# Design review: a minibinder for a phosphatidylethanolamine-binding protein

The starting design is an 81-residue, three-helix minibinder set against a phosphatidylethanolamine-binding protein, or possibly one domain of it, from unclassified Bdellovibrionales. All structures and outcomes here come from prediction, not measurement.

Target: MDSVSLGSHRELPTKHTADGANHSPPLSWSGIPPYTEELVLLCIDLDSENTPYIHWLVYRIPANSRGLPAGITGGDEIPQVLGALQGRNSAGTLGYVGPNPPYDVGWHHYSFRLYALDQALNDLRPGMSWEELSKLMTGHILQKAELLTRFRRTLAYAV

Starting design: QSFFAEYIALEQAIDLLRFAEENPGRLSPEERAEVLAAARRRFSRGSRVLADPEERERFRRRAGFDGGELERELARLRALQ

Helix 1 lies along the target. Its Phe4 rests on target Trp130 and Glu131, Ile8 on target Ile44 and Pro52, Gln12 and Leu16 on target Leu46, and Phe19 on target Arg10 and Leu148. Binder Glu11 and Asp15 form salt bridges with target Lys144 and Arg113, respectively.

From helix 2, Arg42 and Arg45 hydrogen-bond to the backbone of the target loop spanning Leu46 to Glu49. From helix 3, Arg61 leans on target Thr138, and Arg62 hydrogen-bonds to target Glu131 and Ser134.

Each round swaps one or more binder residues in the template, the best design so far, and is judged against it.

## Round 1: F4L

F4L scores far below the template. Phe4, near the start of helix 1, lies against target Trp130 and Glu131, while the leucine variant cannot be placed on the target with confidence. Leucine is still hydrophobic, but it probably fits beside the tryptophan less well than a flat aromatic ring does.

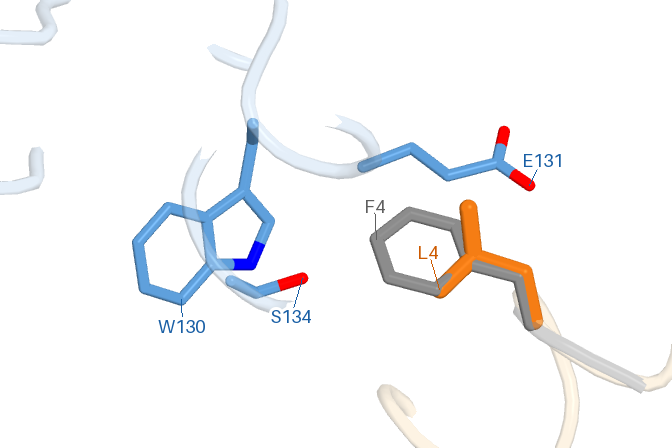
F4L overlaid on the template's pose near target Trp130, Glu131 and Ser134, with the old side chain gray, the new one orange and target residues blue. These views use one predicted model apiece and draw its polar contacts as dashes; the text goes by what most predictions agree on, which may be fewer bonds.

## Round 2: V35I/R42M/R61H/R62K

V35I/R42M/R61H/R62K is disfavored by the calculation, and its binding mode is uncertain. Val35 in helix 2 has no consistent partner at this stage, whereas the arginines all touch the target. Methionine cannot reproduce Arg42's hydrogen bonds to the backbone of target Leu46 and Ser48, and lysine offers fewer bonding directions than Arg62. Either could matter, but the swaps are not separated.

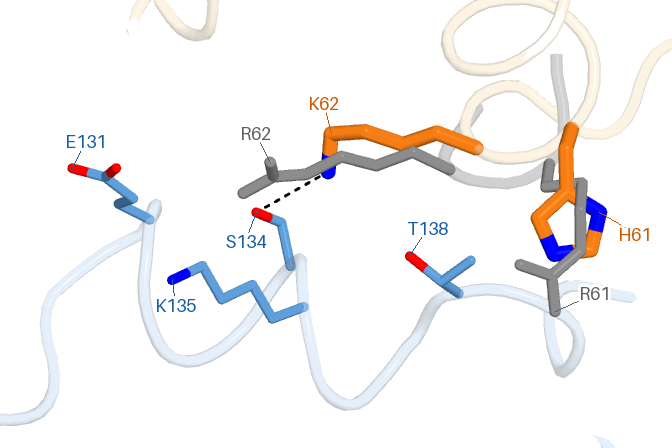
R62K and R61H beside target Glu131, Ser134, Lys135 and Thr138.

## Round 3: F4L/I8A/E30A/R45N

Predicted binding is much weaker with F4L/I8A/E30A/R45N, and no reliable pose emerges. Ala8 shortens the side chain facing target Ile44 and Pro52, Asn45 replaces the arginine that reaches the backbone of target Glu49, and binder Glu30 has no regular contact to lose. F4L causes a large drop alone, so this result says little about its companions.

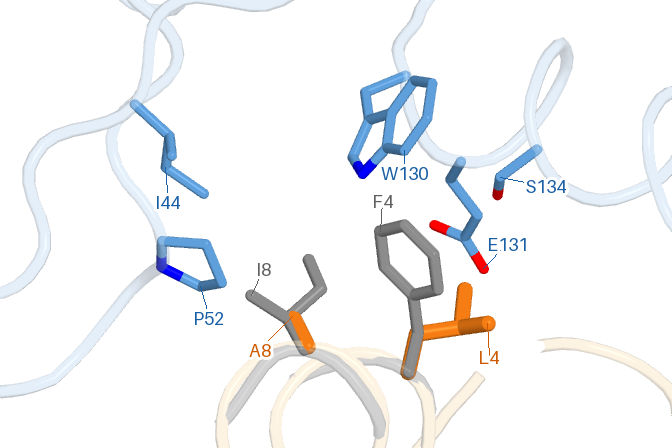
F4L and I8A superimposed on the template's pose, with target Ile44, Pro52 and Trp130.

## Round 4: R41Y

R41Y far outperforms the template in silico and takes its place. Neither arginine nor tyrosine at this helix 2 position keeps a contact with the target. The gains appear on helix 1, where Asp15 now hydrogen-bonds to target Ser111 and touches target Leu148.

Local contacts do not explain the improvement. Tyrosine may steady the binder's helices, or removing a charge from an arginine-rich stretch may help it settle.

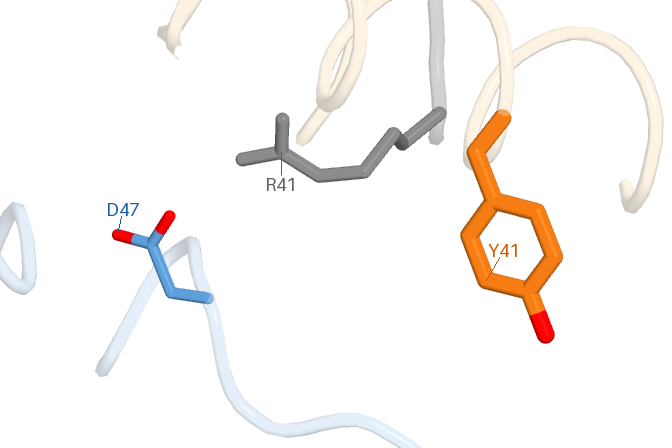
R41Y shown with target Asp47.

## Round 5: I8M/F19L/R61T/A63I

I8M/F19L/R61T/A63I is expected to reduce affinity sharply, and the modelled complex is unreliable. In the new template, Phe19 on helix 1 sits among target Arg10, His109, Leu148 and Arg150, a surface leucine may cover poorly. The other swaps disturb Ile8 at target Ile44 and Pro52, Arg61 at target Thr138, and Ala63, whose backbone bonds to target Lys144. None can be singled out.

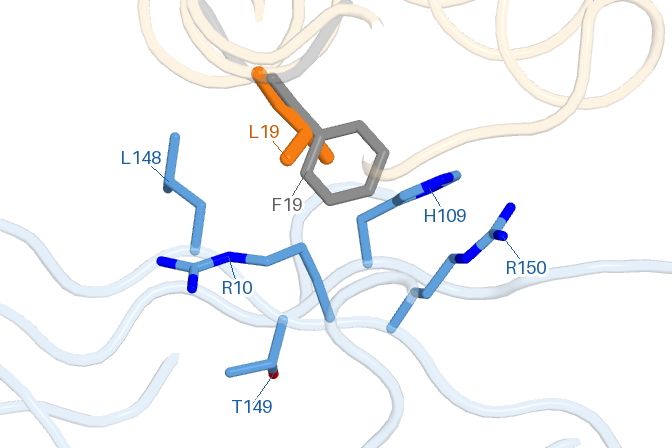
F19L placed on the template's pose among target Arg10, His109, Leu148 and Arg150.

## Round 6: R61Q

R61Q scores about level with the template, which is retained. Arg61 in helix 3 rests on target Thr138, while glutamine only grazes target Thr138, Gly139 and Ile141. Neither the positive charge nor the closer contact seems to contribute much here.

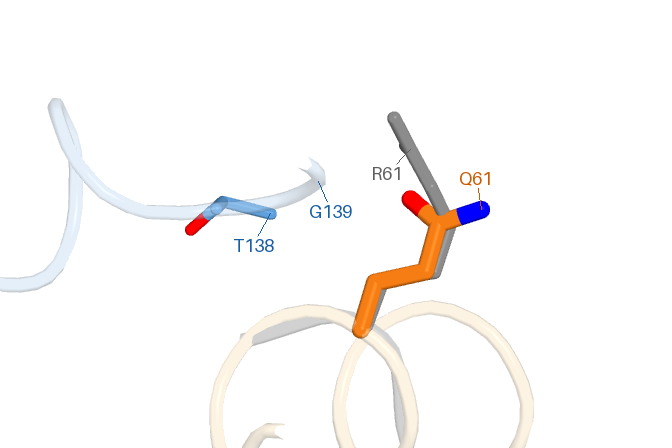
R61Q next to target Thr138 and Gly139.

## Round 7: F19Q

The calculation strongly disfavors F19Q. The ring that lies against target Arg10, His109, Leu148 and Arg150 becomes a flexible polar amide, and the binder loses its well-defined placement. Phenylalanine can cover leucine while presenting a flat face to histidine and arginine, which probably makes it an anchor. This swap also makes F19L a plausible contributor in round 5.

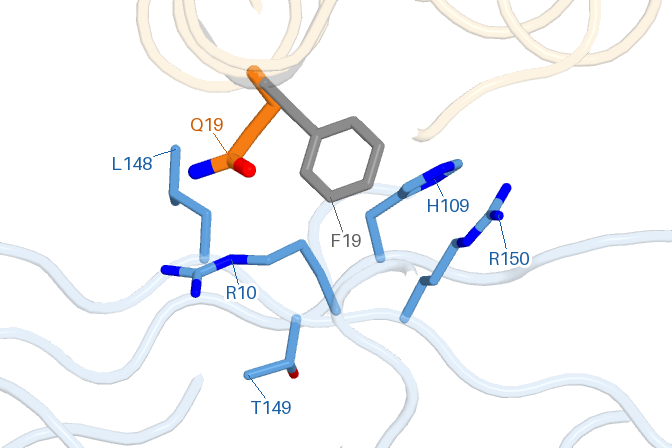
F19Q overlaid on the template's pose, with target Arg10, His109, Leu148 and Arg150.

## Round 8: F4Y/N23Y/A63N/G64M

F4Y/N23Y/A63N/G64M underperforms badly in silico, leaving no trustworthy pose. Tyr4 adds a hydroxyl to the ring beside target Glu131. The other swaps enlarge Asn23, which skims target Arg10, and Ala63 and Gly64, both next to target Lys144. Crowding is possible, as is strain from replacing a flexible loop glycine, but the cause remains unresolved.

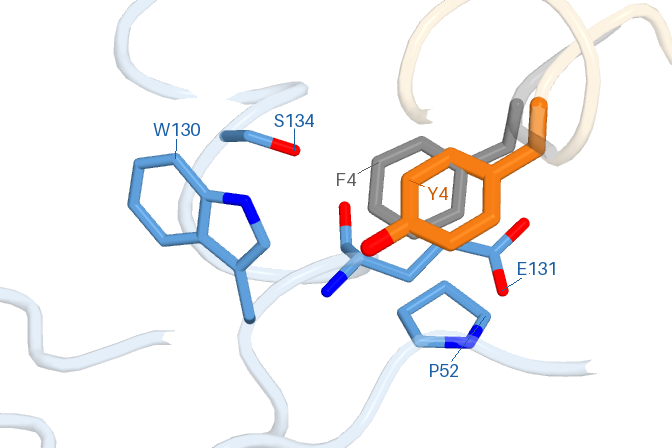
F4Y superimposed on the template's pose near target Pro52, Trp130 and Glu131.

## Round 9: V35Q

With V35Q, predicted binding is far weaker. Val35 in helix 2 touches target His109 in the current template, and the glutamine variant has no dependable docking position. A compact nonpolar side chain probably suits this spot better than a longer amide that needs hydrogen-bond partners.

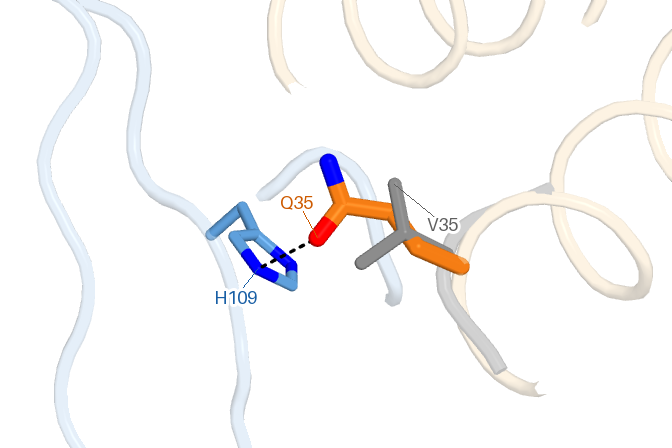
V35Q beside target His109.

## Round 10: F65E

F65E falls far below the template in score. Phe65, in the loop after helix 3, lies against target Lys144, and glutamate turns that contact into a salt bridge. Binder Arg18 also ends up near the same lysine, bringing like charges together. The new ion pair apparently cannot repay that repulsion and the lost ring, which may also support the binder's own fold.

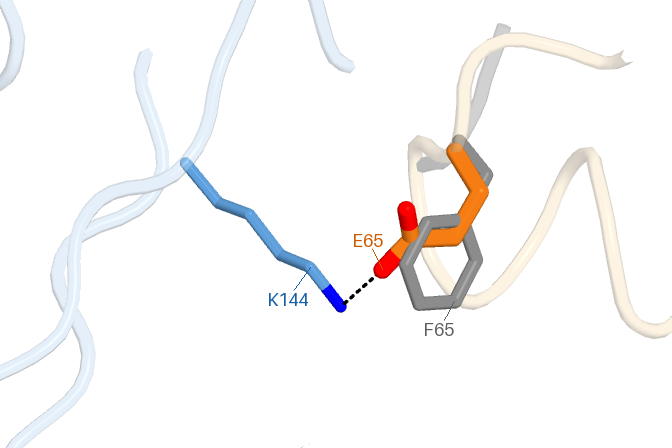
F65E beside target Lys144.

## Round 11: F4Y/I8A/R26K/R61E

F4Y/I8A/R26K/R61E leaves predicted binding essentially unchanged, and the template stays. Where Phe4 touches target Glu131, Tyr4 also reaches target Pro52 and Trp130. Ala8 keeps target Pro52 but loses Ile44. Lys26, in the loop after helix 1, turns a glancing contact with target His9 into a closer one with a backbone hydrogen bond. Glu61 only brushes target Thr138 and its neighbors, and binder Arg62 trades its bond to target Glu131 for one to Thr138.

Gains and losses may cancel. Tyr4 and Ala8, each seen earlier in a poorly scoring combination, are tolerated in this one.

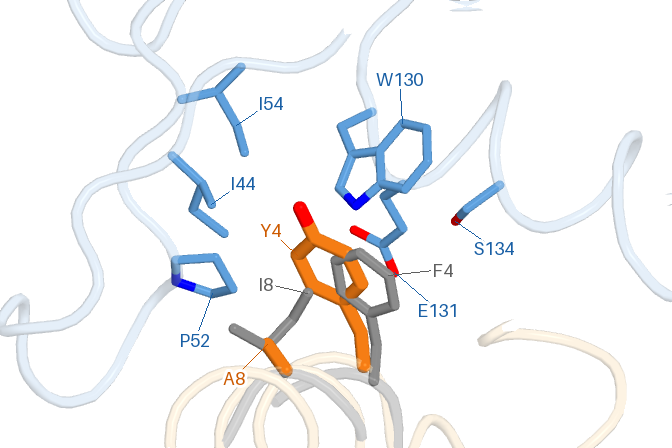
F4Y and I8A with target Ile44, Pro52, Trp130 and Glu131.

## Round 12: Q12R/D15S/R61Q/R62F

Q12R/D15S/R61Q/R62F is expected to enhance affinity and becomes the template. On helix 1, Gln12 bonds to the backbone of target Asp45; Arg12 instead reaches the backbone of target Leu46 and Ser48, still lying against Leu46. Asp15 pairs with target Arg113 and bonds to Ser111, but sits close to the like-charged target Glu146. Ser15 gives up those partners and hydrogen-bonds to Glu146.

On helix 3, Phe62 replaces arginine's hydrogen bonds with simple contact against target Ser134, and Gln61 stays peripheral. Elsewhere, binder Arg26 gains target His9, while Ile8, Arg42 and Arg45 each shed some contact.

R61Q is neutral alone, so the benefit probably lies among the other swaps. Relieving repulsion and engaging the loop backbone are both plausible reasons, though neither is isolated.

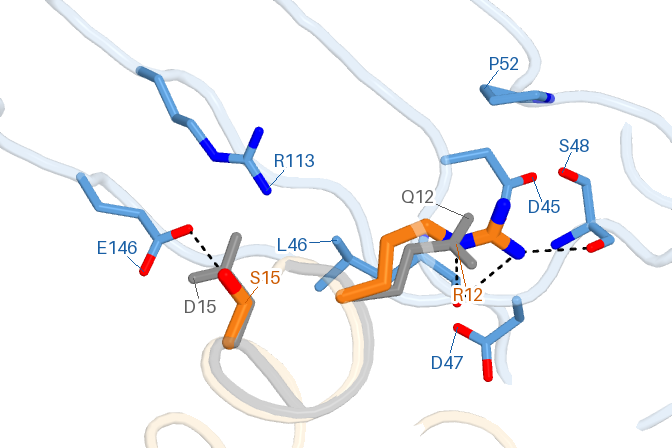
Q12R and D15S with target Asp45, Leu46, Ser48, Arg113 and Glu146.

## Round 13: A63Q

A63Q scores below the template. Ala63 in helix 3 bonds to target Lys144 through its backbone. Glutamine also hydrogen-bonds to that lysine, but binder Glu11 loses its salt bridge to it and Phe65 loses its contact. The larger side chain seems to disrupt an arrangement that alanine leaves room for.

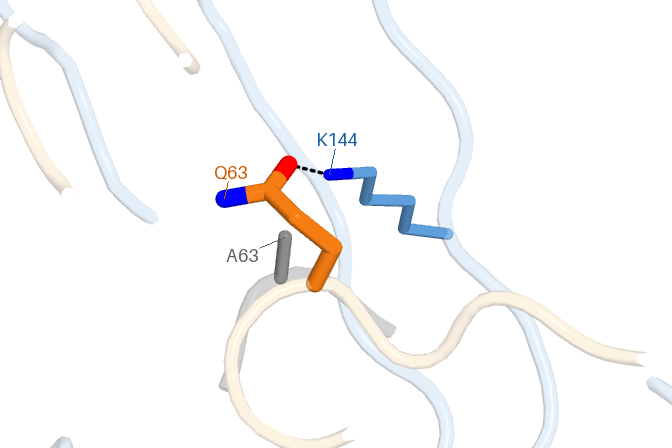
A63Q next to target Lys144.

## Round 14: L27Y/E31K/A38S/R42E

L27Y/E31K/A38S/R42E is heavily disfavored by the calculation. In helix 2, Glu31 hydrogen-bonds to target Trp107 and pairs with Arg150, and Arg42 bonds to the backbone of target Asp47 and Ser48. With their charges reversed, neither position holds a contact. Ser38, like alanine, scarcely meets target Asp47.

Loop residue Tyr27 reaches further than leucine, lying against target Trp107 and Arg150 and bonding to His109, and binder Arg26 gains a bond to target His9. The charge reversals probably outweigh these additions, since each puts a like charge where an opposite one stood.

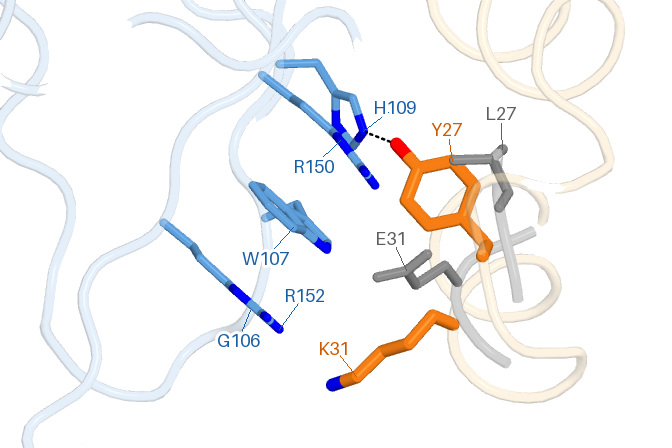
L27Y and E31K with target Trp107, His109 and Arg150.

## Round 15: F4A/R18S/R26S/L27M

Predicted binding weakens with F4A/R18S/R26S/L27M. Ala4 no longer reaches target Trp130 and Glu131. Ser18 on helix 1 loses arginine's salt bridge to target Glu146 and only grazes Leu148. Ser26 keeps target His9 and adds a backbone bond to Arg150, which Met27 skims much as leucine does.

The helix 1 losses are the likelier cause. The binder still docks without a ring at position 4, so that ring is not essential for placement in this template.

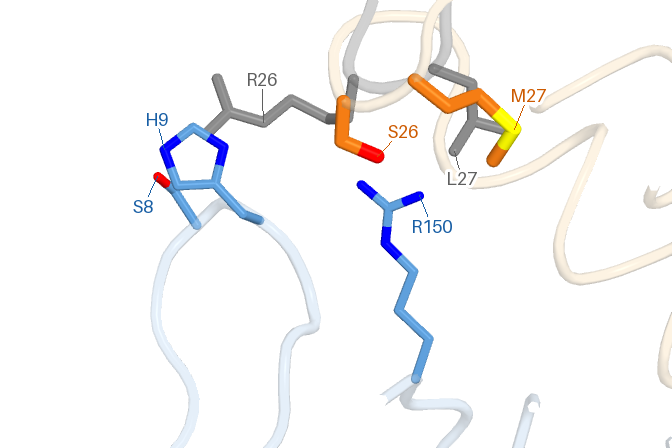
R26S and L27M near target Ser8, His9 and Arg150.

## Round 16: I8K/R12H/F19W/R45K

I8K/R12H/F19W/R45K underperforms the template by a wide margin in silico, and its placement is doubtful. Lys8 brings a charge to the nonpolar contact with target Pro52. His12 may be too short for Arg12's bonds to the target loop, and Trp19 may be too bulky for phenylalanine's site around target Leu148. Binder Arg45 has no stable contact left to lose. Any of the helix 1 swaps could be responsible.

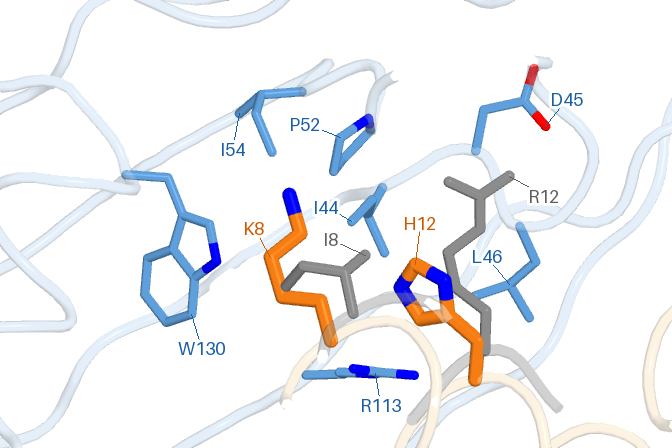
R12H and I8K with target Ile44, Asp45, Leu46 and Pro52.

## Round 17: E31D

The calculation has no real preference between E31D and the template, so Glu31 stays. Aspartate keeps the hydrogen bond to target Trp107 and the salt bridge to Arg150, though it no longer lies against the tryptophan. Binder Arg12 loses its bond to target Leu46, and Arg26 slips off target His9. The acidic group appears to matter more than side-chain length.

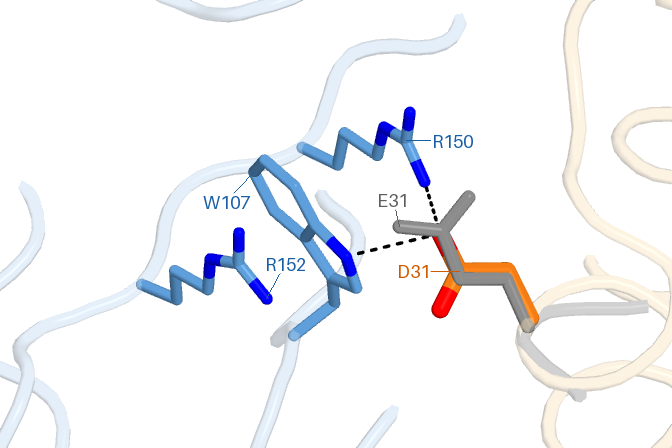
E31D with target Trp107, Arg150 and Arg152.

## Round 18: F4H/E11F/L16Y/F62V

A steep fall in affinity is predicted for F4H/E11F/L16Y/F62V, which yields no convincing pose. Phe11 cannot form Glu11's salt bridges to target Arg113 and Lys144, and Tyr16 may crowd the space leucine fills against target Leu46 and His109. His4 puts a more polar ring by target Trp130, and Val62 offers less surface to target Ser134. Their separate costs are unknown.

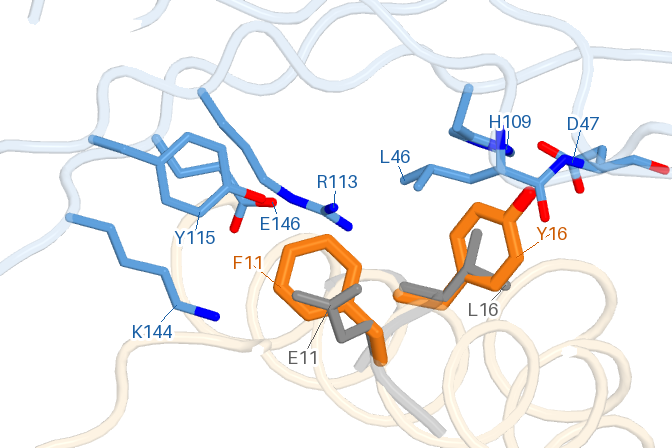
L16Y and E11F overlaid on the template's pose, with target Leu46, His109, Arg113 and Lys144.

## The final design

The best design is the round 12 template, carrying Q12R/D15S/R41Y/R61Q/R62F. It scores far above the starting design, and its interface is predicted with confidence.

Final design: QSFFAEYIALERAISLLRFAEENPGRLSPEERAEVLAAARYRFSRGSRVLADPEERERFRQFAGFDGGELERELARLRALQ

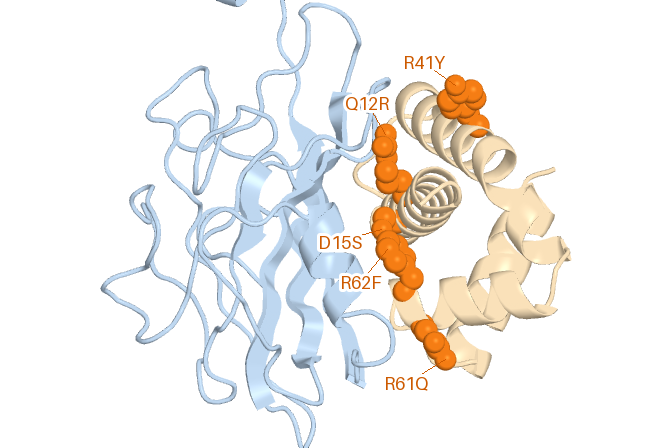
The whole final complex, with the target pale blue, the binder pale orange and side chains that differ from the start as orange spheres.

## What the predictions favor against this target

The predictions favor a helix 1 with an aromatic ring near each end: Phe4 at target Trp130, and Phe19 among target Arg10, His109, Leu148 and Arg150. Single swaps also support keeping Val35 against target His109, and a small Ala63 and aromatic Phe65 beside target Lys144. Tyr41 gives the largest isolated gain, apparently indirectly.

Evidence for the polar contacts comes mainly from combined swaps. It favors acidic side chains at binder 11, facing target Arg113 and Lys144, and at 31, facing target Trp107 and Arg150. Arginines at 12 and 42 suit the target's Leu46 to Ser48 backbone, while Ser15 and Arg18 suit target Glu146. Binder position 61 is permissive.

The calculations argue against leucine at 4, glutamine at 19, 35 or 63, and probably charge reversals at 31 and 42. Above all, they warn against judging a swap by the bond it adds: around target Lys144, both a new salt bridge and a new hydrogen bond come with weaker predicted binding.